Interviewer: The target is a MarR family transcriptional regulator from Candidatus Roizmanbacteria: MKTNKKEEKHYNHLLKTIGDYWTLSIIMELKKGKKRFCELERAINKINPVTLTERLKRLEKVKFIDREKELSDKLSVTYSLNKNGLKLIPIINEINFFASNL

The starting minibinder is: SEEEEEEAAERARKRRVLESMLEAAMIVDRALNEEGGEEEEEEEEEEEEEEDGAIGELNRRIRRLLRMALEWALSP

A model of the two together, with the target as the first chain:
């Protein structure tokens, strides 16, 4: 019964992790299929590469995306939603639903 | 019957969203604990600087919407 604070932290950490425009944009692009860094940068209007790098690192750290190196050259890193990251899609869909009511 | 279908669909959507949020929250918490990030229990992590005012406003709105979705999913 004394875990109220801890349960609130669970949701707060989630909100902090995915609660920004760039992170949501990245997830929605990766929903379409795996993407390279430059493809994400081009698809997400006005994102700068430092921000994109930081958001990708955060998503990888919490295990929502996978980062895969191509063996053919050093610029061939691809990102994809993994099984955990796919759980975010219903949440993001609901955000869009609430936003349409604003 | 249109009202009944809407009510049932909303209840199912609430359950699905709540399950998704709970699972995602547990994934984040496990990842942060397993990566050894327990030292600053109540301290804020160092954040990247926010973008300009327009993006900052959008981010605050996004977090509000996420909290609204959580509260909606938890409601009876």
């Amino acid at each position: 019964m004394k875990t109220n604070k801890k349960e609130e932290k669970h949701y707060n950490h989630l909100l902090k992790t995915i609660g920004d425009y760039w992170t949501l944009s990245i997830i929605m692009e990766l929903k379409k299929g795996k993407k390279r860094f430059c493809e994400l940068e081009r698809a997400i209007n006005k994102i700068n590469p430092v921000t994109l790098t930081e958001r990708l690192k955060r998503l990888e750290k919490v295990k929502f995306i996978d980062r895969e190196k191509e063996l053919s050259d050093k610029l061939s890193v691809t990102y994809s939603l993994n099984k955990n990251g796919l759980k975010l899609i219903p949440i993001i869909n609901e955000i869009n639903f609430f936003a349409s009511n604003l | 019957s249109e009202e009944e279908e809407e009510e049932a669909a909303e209840r199912a959507r609430k359950r699905r969203v709540l399950e998704s949020m709970l699972e995602a929250a547990m994934i984040v918490d496990r990842a942060l604990n397993e990566e050894g990030g327990e030292e600053e229990e109540e301290e804020e992590e160092e954040e990247e600087e926010e973008e300009d005012g327009a993006i900052g406003e959008l981010n605050r709105r996004i977090r509000r919407l996420l909290r609204m979705a959580l509260e909606w999913a938890l409601s009876p």

Designer: Every structure and binding outcome here is predicted, not measured.

Interviewer: What does Ala24→Leu + Ala31→Ile + Asn59→Thr do to the binder? The alanines touch target Leu14 and Val62, respectively, and Asn59 hydrogen-bonds to target Tyr21's backbone.

Designer: Predicted binding is weaker, and no reliable complex emerges. Crowding or a lost hydrogen bond could be responsible, but the mutations can't be separated.

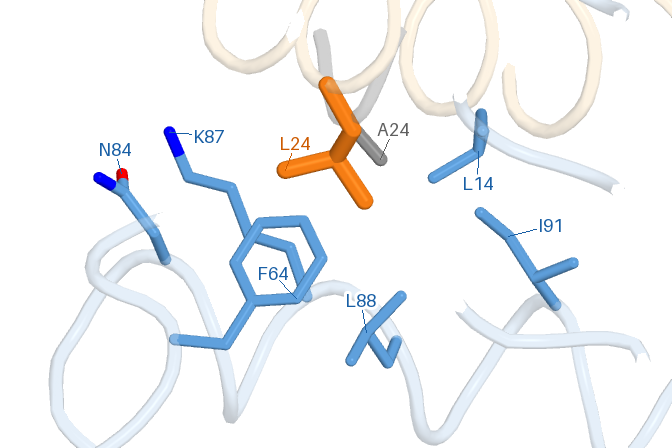
Ala24→Leu near target Leu14, Phe64 and Leu88, with the old side chain gray, the new one orange and target residues blue. Throughout, dashed lines are the polar contacts of just the one model drawn; the text counts only contacts that most of the models share.

Interviewer: And Leu18→Asn + Glu23→Arg + Arg67→Ala? Leu18 grazes target Tyr11, Glu23 salt-bridges target Lys87, and Arg67 hydrogen-bonds to target Asn12.

Designer: Computed binding goes down sharply, with no dependable placement. Losing those polar partnerships together may contribute. The starting sequence stays.

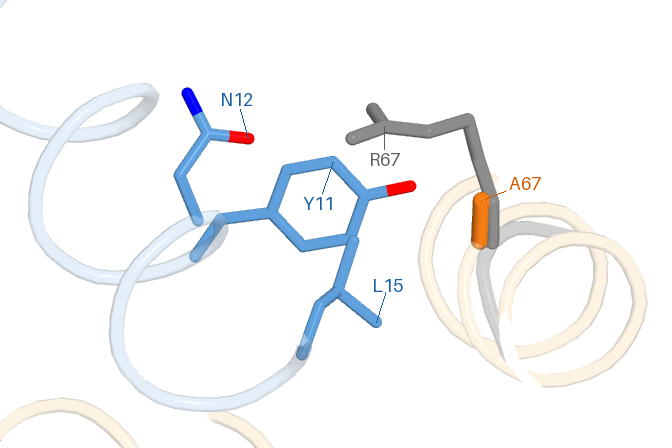
Arg67→Ala near target Tyr11, Asn12 and Leu15.

Interviewer: What about Leu22→Gln + Ala24→Leu + Glu41→Leu? Leu22 brushes target Tyr11, Ala24 touches target Leu14, and Glu41 has no steady partner.

Designer: This design is superior by the score and becomes the best design so far. Leu24 reaches target Leu14, Phe64, Asn84, Lys87 and Leu88, Gln22 rests on target Tyr11, and Leu41 stays free. Leucine probably fills a largely hydrophobic pocket that alanine leaves open, suggesting its earlier setback involved the accompanying mutations.

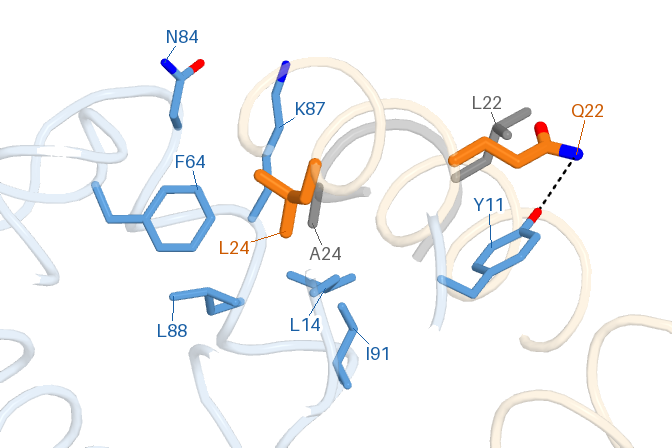
Ala24→Leu and Leu22→Gln with target Tyr11, Leu14, Phe64 and Leu88.

Interviewer: From there, Glu45→Asp + Ile62→Val + Leu70→Ile? Glu45 pairs with target Lys16, Ile62 lies against target Gly19, Tyr21 and Leu24, and Leu70 meets target Tyr11.

Designer: Predicted binding is much weaker. Asp45 switches to target Arg58, while Val62 and Ile70 keep their predecessors' neighbors. Binder Met21 and Gln22 lose some packing, but the contacts don't explain so large a drop.

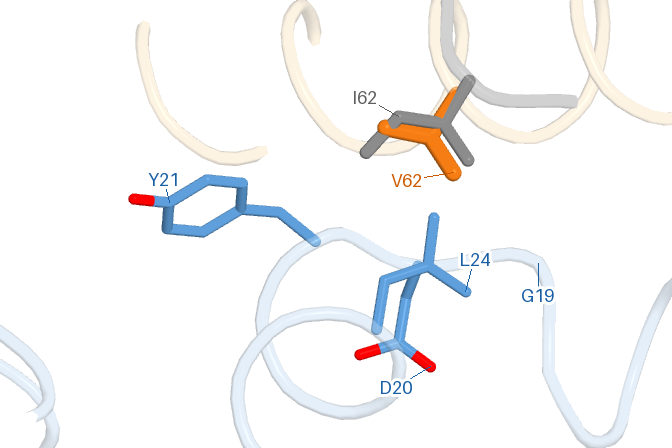
Ile62→Val beside target Gly19, Tyr21 and Leu24.

Interviewer: How about Glu47→Val + Glu51→Asp + Arg63→Val? Glu47 has no steady contact, Glu51 skims target Trp22 and Arg55, and Arg63 hydrogen-bonds to target Gly19's backbone.

Designer: Computed binding is about unchanged, so these aren't kept. The mutated 47 and 51 contribute little contact. Val63 still touches Gly19 without the hydrogen bond, which therefore looks dispensable.

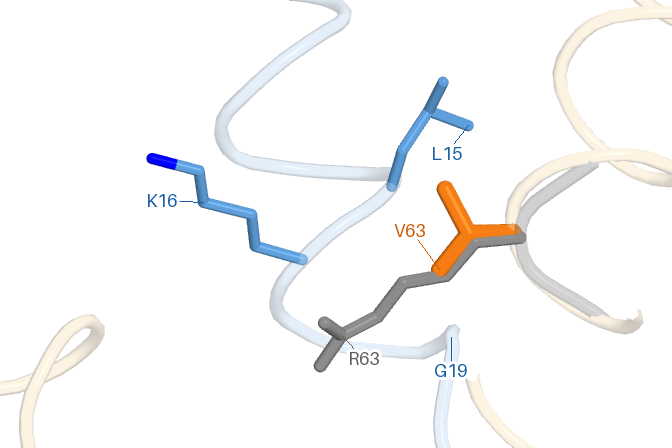
Arg63→Val near target Leu15, Lys16 and Gly19.

Interviewer: And Leu24→Val + Arg63→Tyr, changing the binder's pocket leucine and that same arginine by target Gly19?

Designer: The pair is computed to be strongly unfavorable. Val24 loses target Asn84, Tyr63 shifts to target Leu15 and Lys16, and binder Met21 loses target Tyr11 and Leu14. Valine may underfill the pocket, though the bulky tyrosine could also matter.

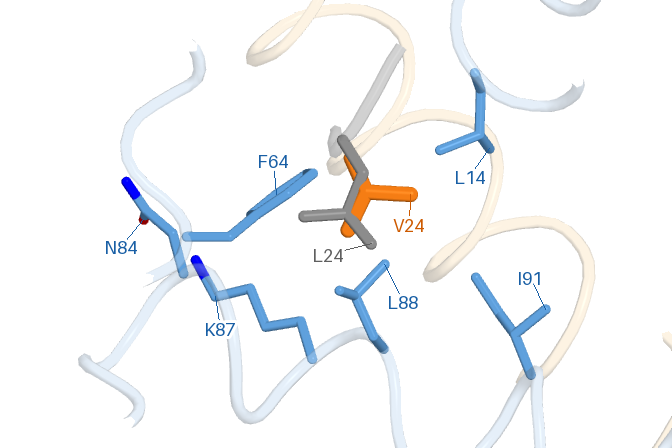
Leu24→Val among target Leu14, Phe64, Asn84 and Leu88.

Interviewer: What follows from Gln22→Asp + Glu23→Arg + Leu66→Glu? The originals contact target Tyr11, Lys87 and the Leu15, Ile18 and Ile95 patch, respectively.

Designer: The design is about level by the score and isn't adopted. Asp22 hydrogen-bonds to Tyr11, Arg23 puts positive charge beside Lys87, and Glu66 loses Ile18 but hydrogen-bonds to target Gly19's backbone. The new bonds may offset the lost salt bridge and packing.

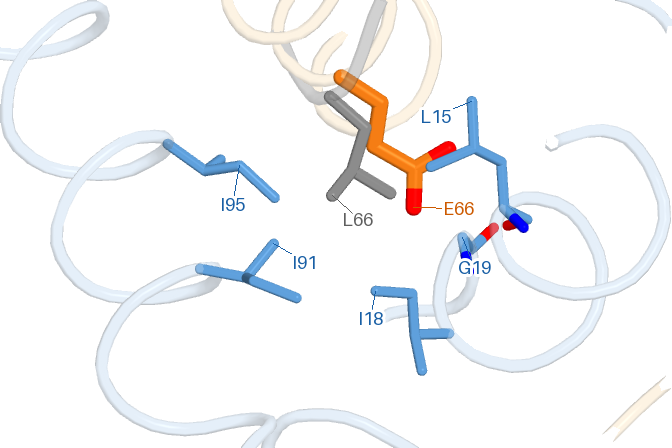
Leu66→Glu with target Leu15, Ile18, Gly19 and Ile95.

Interviewer: Consider Met21→Pro + Ile55→Val + Ile62→Lys. Met21 touches target Tyr11, Leu14 and Ile91, and both isoleucines lean on target Tyr21.

Designer: It is far inferior by the score, with no credible docking. Proline probably disrupts the binder's first helix, and lysine may bury a charge on a hydrophobic surface.

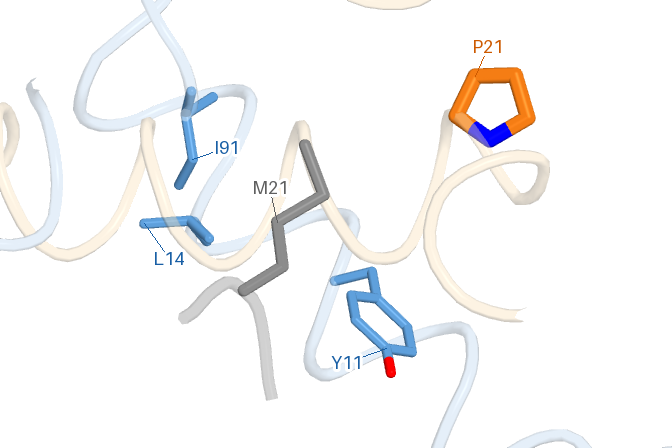
Met21→Pro laid onto the earlier design's pose, near target Tyr11, Leu14 and Ile91.

Interviewer: What about Val28→Arg + Leu74→Arg? Val28 contacts target His13, Leu14, Val62 and Phe64, while Leu74 has no lasting partner.

Designer: Computed binding goes up, making this the best design so far. Arg28 keeps His13 and Val62 and hydrogen-bonds to target Thr17. Arg74 lies on target Tyr11 and salt-bridges target Glu8, which binder Arg67 now pairs with too. Arginine plausibly suits both sites because its long stem packs while its tip reaches polar partners.

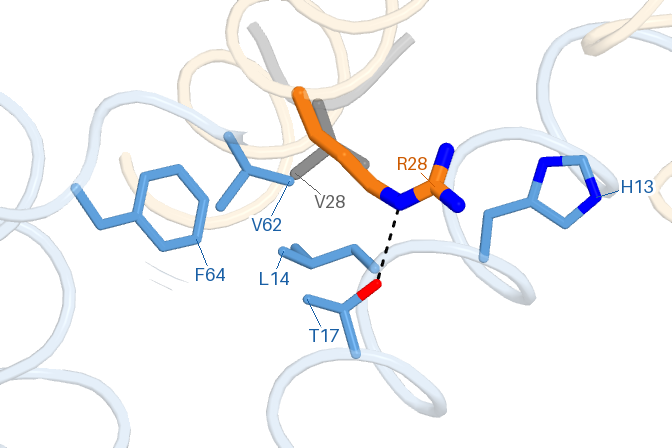
Val28→Arg among target His13, Thr17, Val62 and Phe64.

Interviewer: Then Glu42→Asp + Leu65→Ile + Arg74→Asn? Glu42 has no steady contact, Leu65 covers target Ile95, Phe98 and Ala99, and Arg74 holds target Glu8.

Designer: Predicted binding is weaker. Asp42 stays free, Ile65 retains only Ile95, and Asn74 trades Glu8 and Tyr11 for a hydrogen bond to target Thr3. Both leucine's shape and arginine's charged reach may be missed.

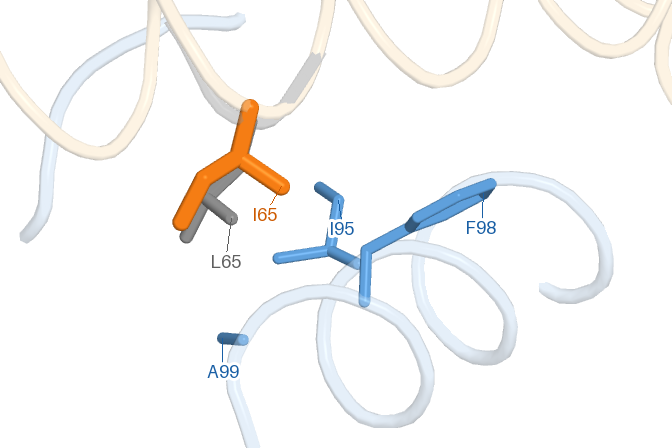
Leu65→Ile against target Ile95, Phe98 and Ala99.

Interviewer: And Ile27→Met + Arg61→Lys + Ala69→Gly? Ile27 meets target Phe64 and Asn84, Arg61 grazes target Ala99 and Leu102, and Ala69 touches target Phe98.

Designer: Computed binding goes down a long way. Met27 keeps only Asn84, and Lys61 and Gly69 make no steady contact. Packing on both phenylalanines is reduced, and glycine may also loosen the binder's third helix.

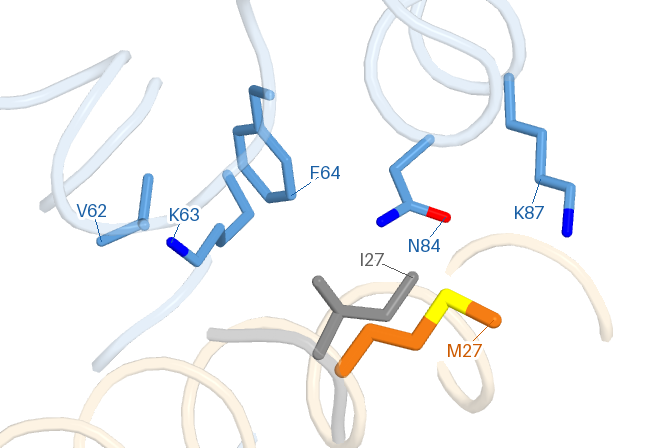
Ile27→Met near target Phe64, Asn84 and Lys87.

Interviewer: How does Arg16→Phe + Glu46→Asn + Arg63→Asp fare? Arg16 rests on target Pro90, Glu46 skims target Lys16, and Arg63 bonds to target Gly19.

Designer: It is computed to be unfavorable. Phe16 keeps Pro90, Asn46 and Asp63 lose contact, and binder Arg67 releases target Glu8. Since valine was tolerated at 63, lost packing or added negative charge seems likelier than the missing hydrogen bond.

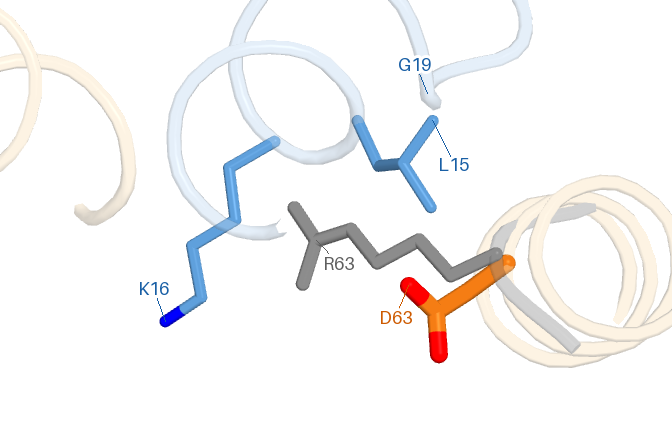
Arg63→Asp near target Leu15, Lys16 and Gly19.

Interviewer: What of Val17→Lys + Leu32→Ile + Ala69→Arg? Val17 touches target Glu94, Leu32 target Lys61 and Val62, and Ala69 target Phe98.

Designer: Predicted binding is far weaker, and no trustworthy arrangement appears. Long charged side chains may not fit where small nonpolar ones sit against the target helix.

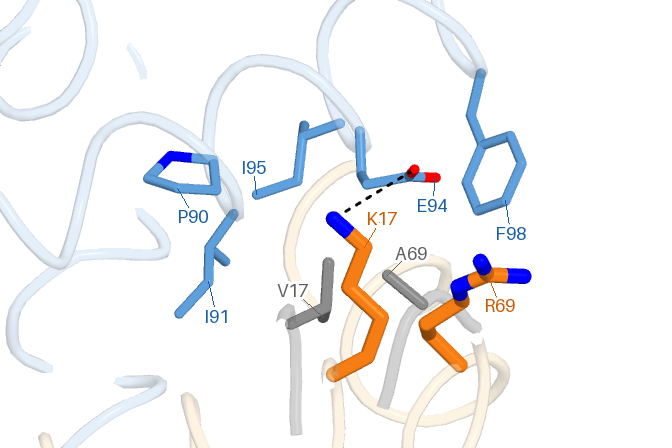
Val17→Lys and Ala69→Arg near target Ile91, Glu94 and Phe98.

Interviewer: And Glu23→Lys + Leu41→Ile + Leu66→Lys? Glu23 pairs with target Lys87, Leu41 brushes target Lys9 and His13, and Leu66 covers target Leu15, Ile18 and Ile95.

Designer: This is much inferior by the score, with no reliable binding mode. A design with Arg23 and Glu66 held level, so charge alone is too simple an explanation. Lysine may suit the patch at 66 especially poorly.

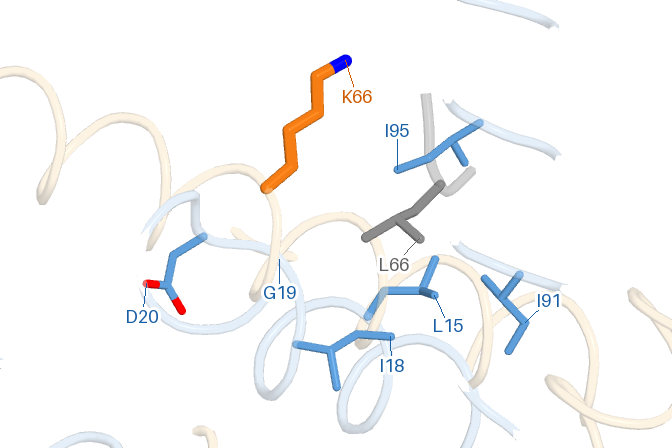
Leu66→Lys laid onto the earlier design's pose, near target Leu15, Ile18 and Ile95.

Interviewer: What happens with Ser20→Leu + Met26→Glu + Glu45→Leu? Ser20 touches target Lys87 and Ile91, and the others currently lack steady partners.

Designer: Predicted binding is stronger, and this becomes the best design so far. Leu20 lies on target Lys87 and Pro90, Leu45 on target Lys16 and Thr17, and Glu26 stays free. Binder Leu41 also gains target Arg58. The leucines probably help by covering the proline and the carbon portions of polar side chains.

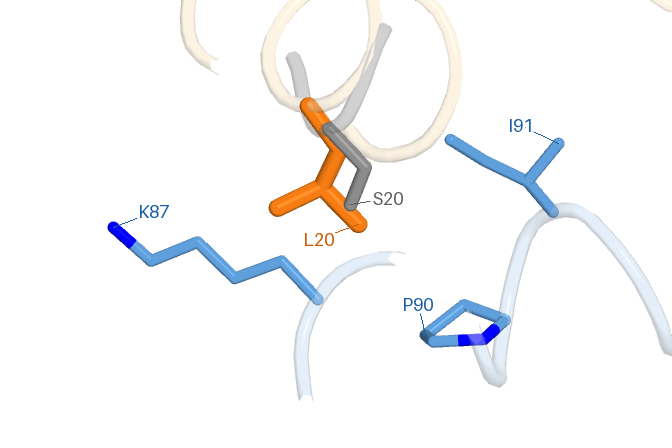
Ser20→Leu beside target Lys87, Pro90 and Ile91.

Interviewer: Building on that, Arg13→Glu + Leu32→Tyr + Asn59→Gln? Arg13 salt-bridges target Glu94, Leu32 meets target Lys61 and Val62, and Asn59 contacts target Asp20 and Tyr21.

Designer: Computed binding goes down steeply. Tyr32 and Gln59 keep those partners, but Glu13 faces Glu94 with the same charge. Repulsion is a plausible cause, though it isn't isolated.

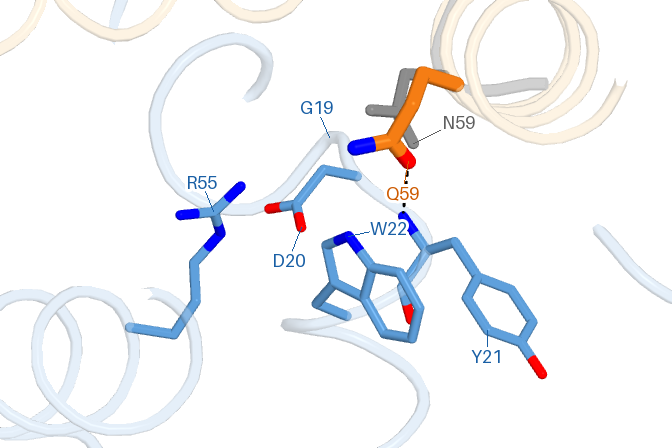
Asn59→Gln near target Asp20 and Tyr21.

Interviewer: And Glu23→Lys + Ile55→Phe + Trp72→Phe? Glu23 pairs with target Lys87, Ile55 touches target Tyr21 and Trp22, and Trp72 spans target Glu94 and Phe98.

Designer: The combination is computed to be highly unfavorable. Lys23 loses contact, Phe55 keeps both aromatic neighbors, and Phe72 retains only Phe98. The smaller ring may cover too little, and binder Arg67's link to target Glu8 disappears too.

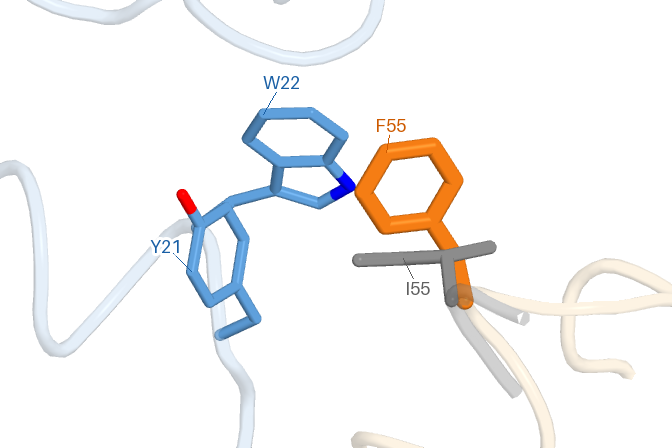
Ile55→Phe against target Tyr21 and Trp22.

Interviewer: How about Leu32→Met + Leu45→Ile + Glu49→Thr? Leu32 contacts target Lys61 and Val62, Leu45 target Lys16 and Thr17, and Glu49 just grazes Lys16.

Designer: Predicted binding is essentially the same, so nothing is carried forward. Met32 keeps both partners, Ile45 keeps Lys16, and Thr49 is free. Similar nonpolar side chains seem acceptable at 32 and 45.

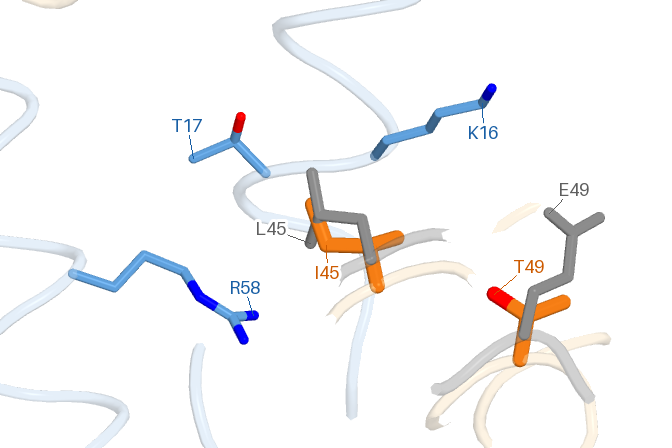
Leu45→Ile and Glu49→Thr near target Lys16, Thr17 and Arg58.

Interviewer: And Gln22→Asn + Arg28→Met + Leu32→Tyr? Gln22 hydrogen-bonds to target Glu7 and Tyr11, Arg28 to target Thr17 and His13's backbone, and Leu32 meets target Lys61 and Val62.

Designer: It is inferior by the score. Asn22 keeps only Tyr11, and Tyr32 retains its neighbors. Met28 packs more widely, reaching target Leu14 and Phe64, but loses arginine's hydrogen bonds. The extra packing may not repay the lost polar contacts.

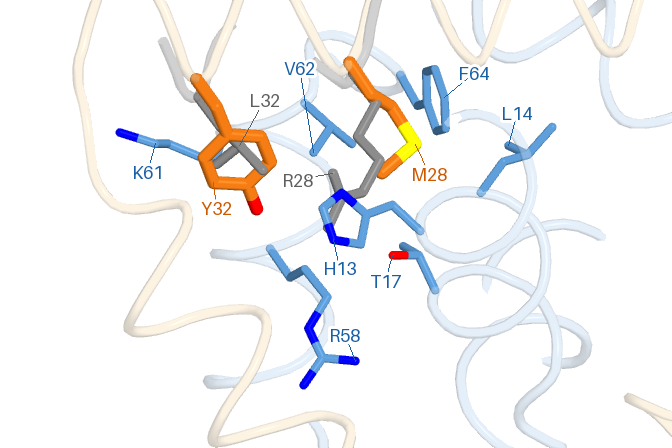
Arg28→Met and Leu32→Tyr with target His13, Thr17, Lys61 and Val62.

Interviewer: Which design is best overall?

Designer: The one carrying Ser20→Leu + Leu22→Gln + Ala24→Leu + Met26→Glu + Val28→Arg + Glu41→Leu + Glu45→Leu + Leu74→Arg. Its predicted binding is far stronger than the start's, with a confidently modelled interface: SEEEEEEAAERARKRRVLELMQELAEIRDRALNEEGGEEELEEELEEEEEEDGAIGELNRRIRRLLRMALEWARSP

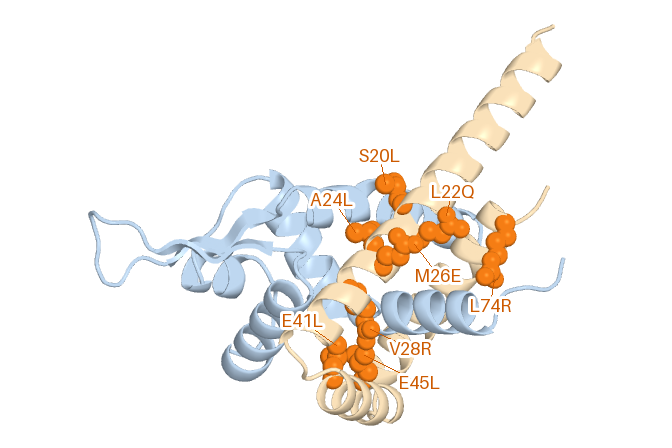
The final complex, with the target pale blue, the binder pale orange and side chains differing from the start as orange spheres.

Interviewer: What does this target want from a binder?

Designer: The predictions favor nonpolar packing from the binder's first and third helices, bordered by long polar side chains. Binder Leu24 fills the pocket at target Leu14, Phe64 and Leu88, supported by binder Leu20, Met21 and Ile27. Binder Ile55 and Ile62 flank target Tyr21, while binder Leu65, Leu66, Ala69 and Trp72 cover the surface around target Ile95 and Phe98. In the second helix, leucine or isoleucine at 45 suits target Lys16.

For polar contacts, they favor binder Arg13 facing target Glu94, Arg67 and Arg74 facing target Glu8, Arg28 reaching target His13 and Thr17, and Gln22 beside target Glu7 and Tyr11.

The mutations come in groups, so individual verdicts are tentative. Still, the predictions argue against shrinking binder residues 24, 62 or 72, placing lysine at 17, 23, 62 or 66, reversing the charge at 13, and putting proline or glycine into the contacting helices.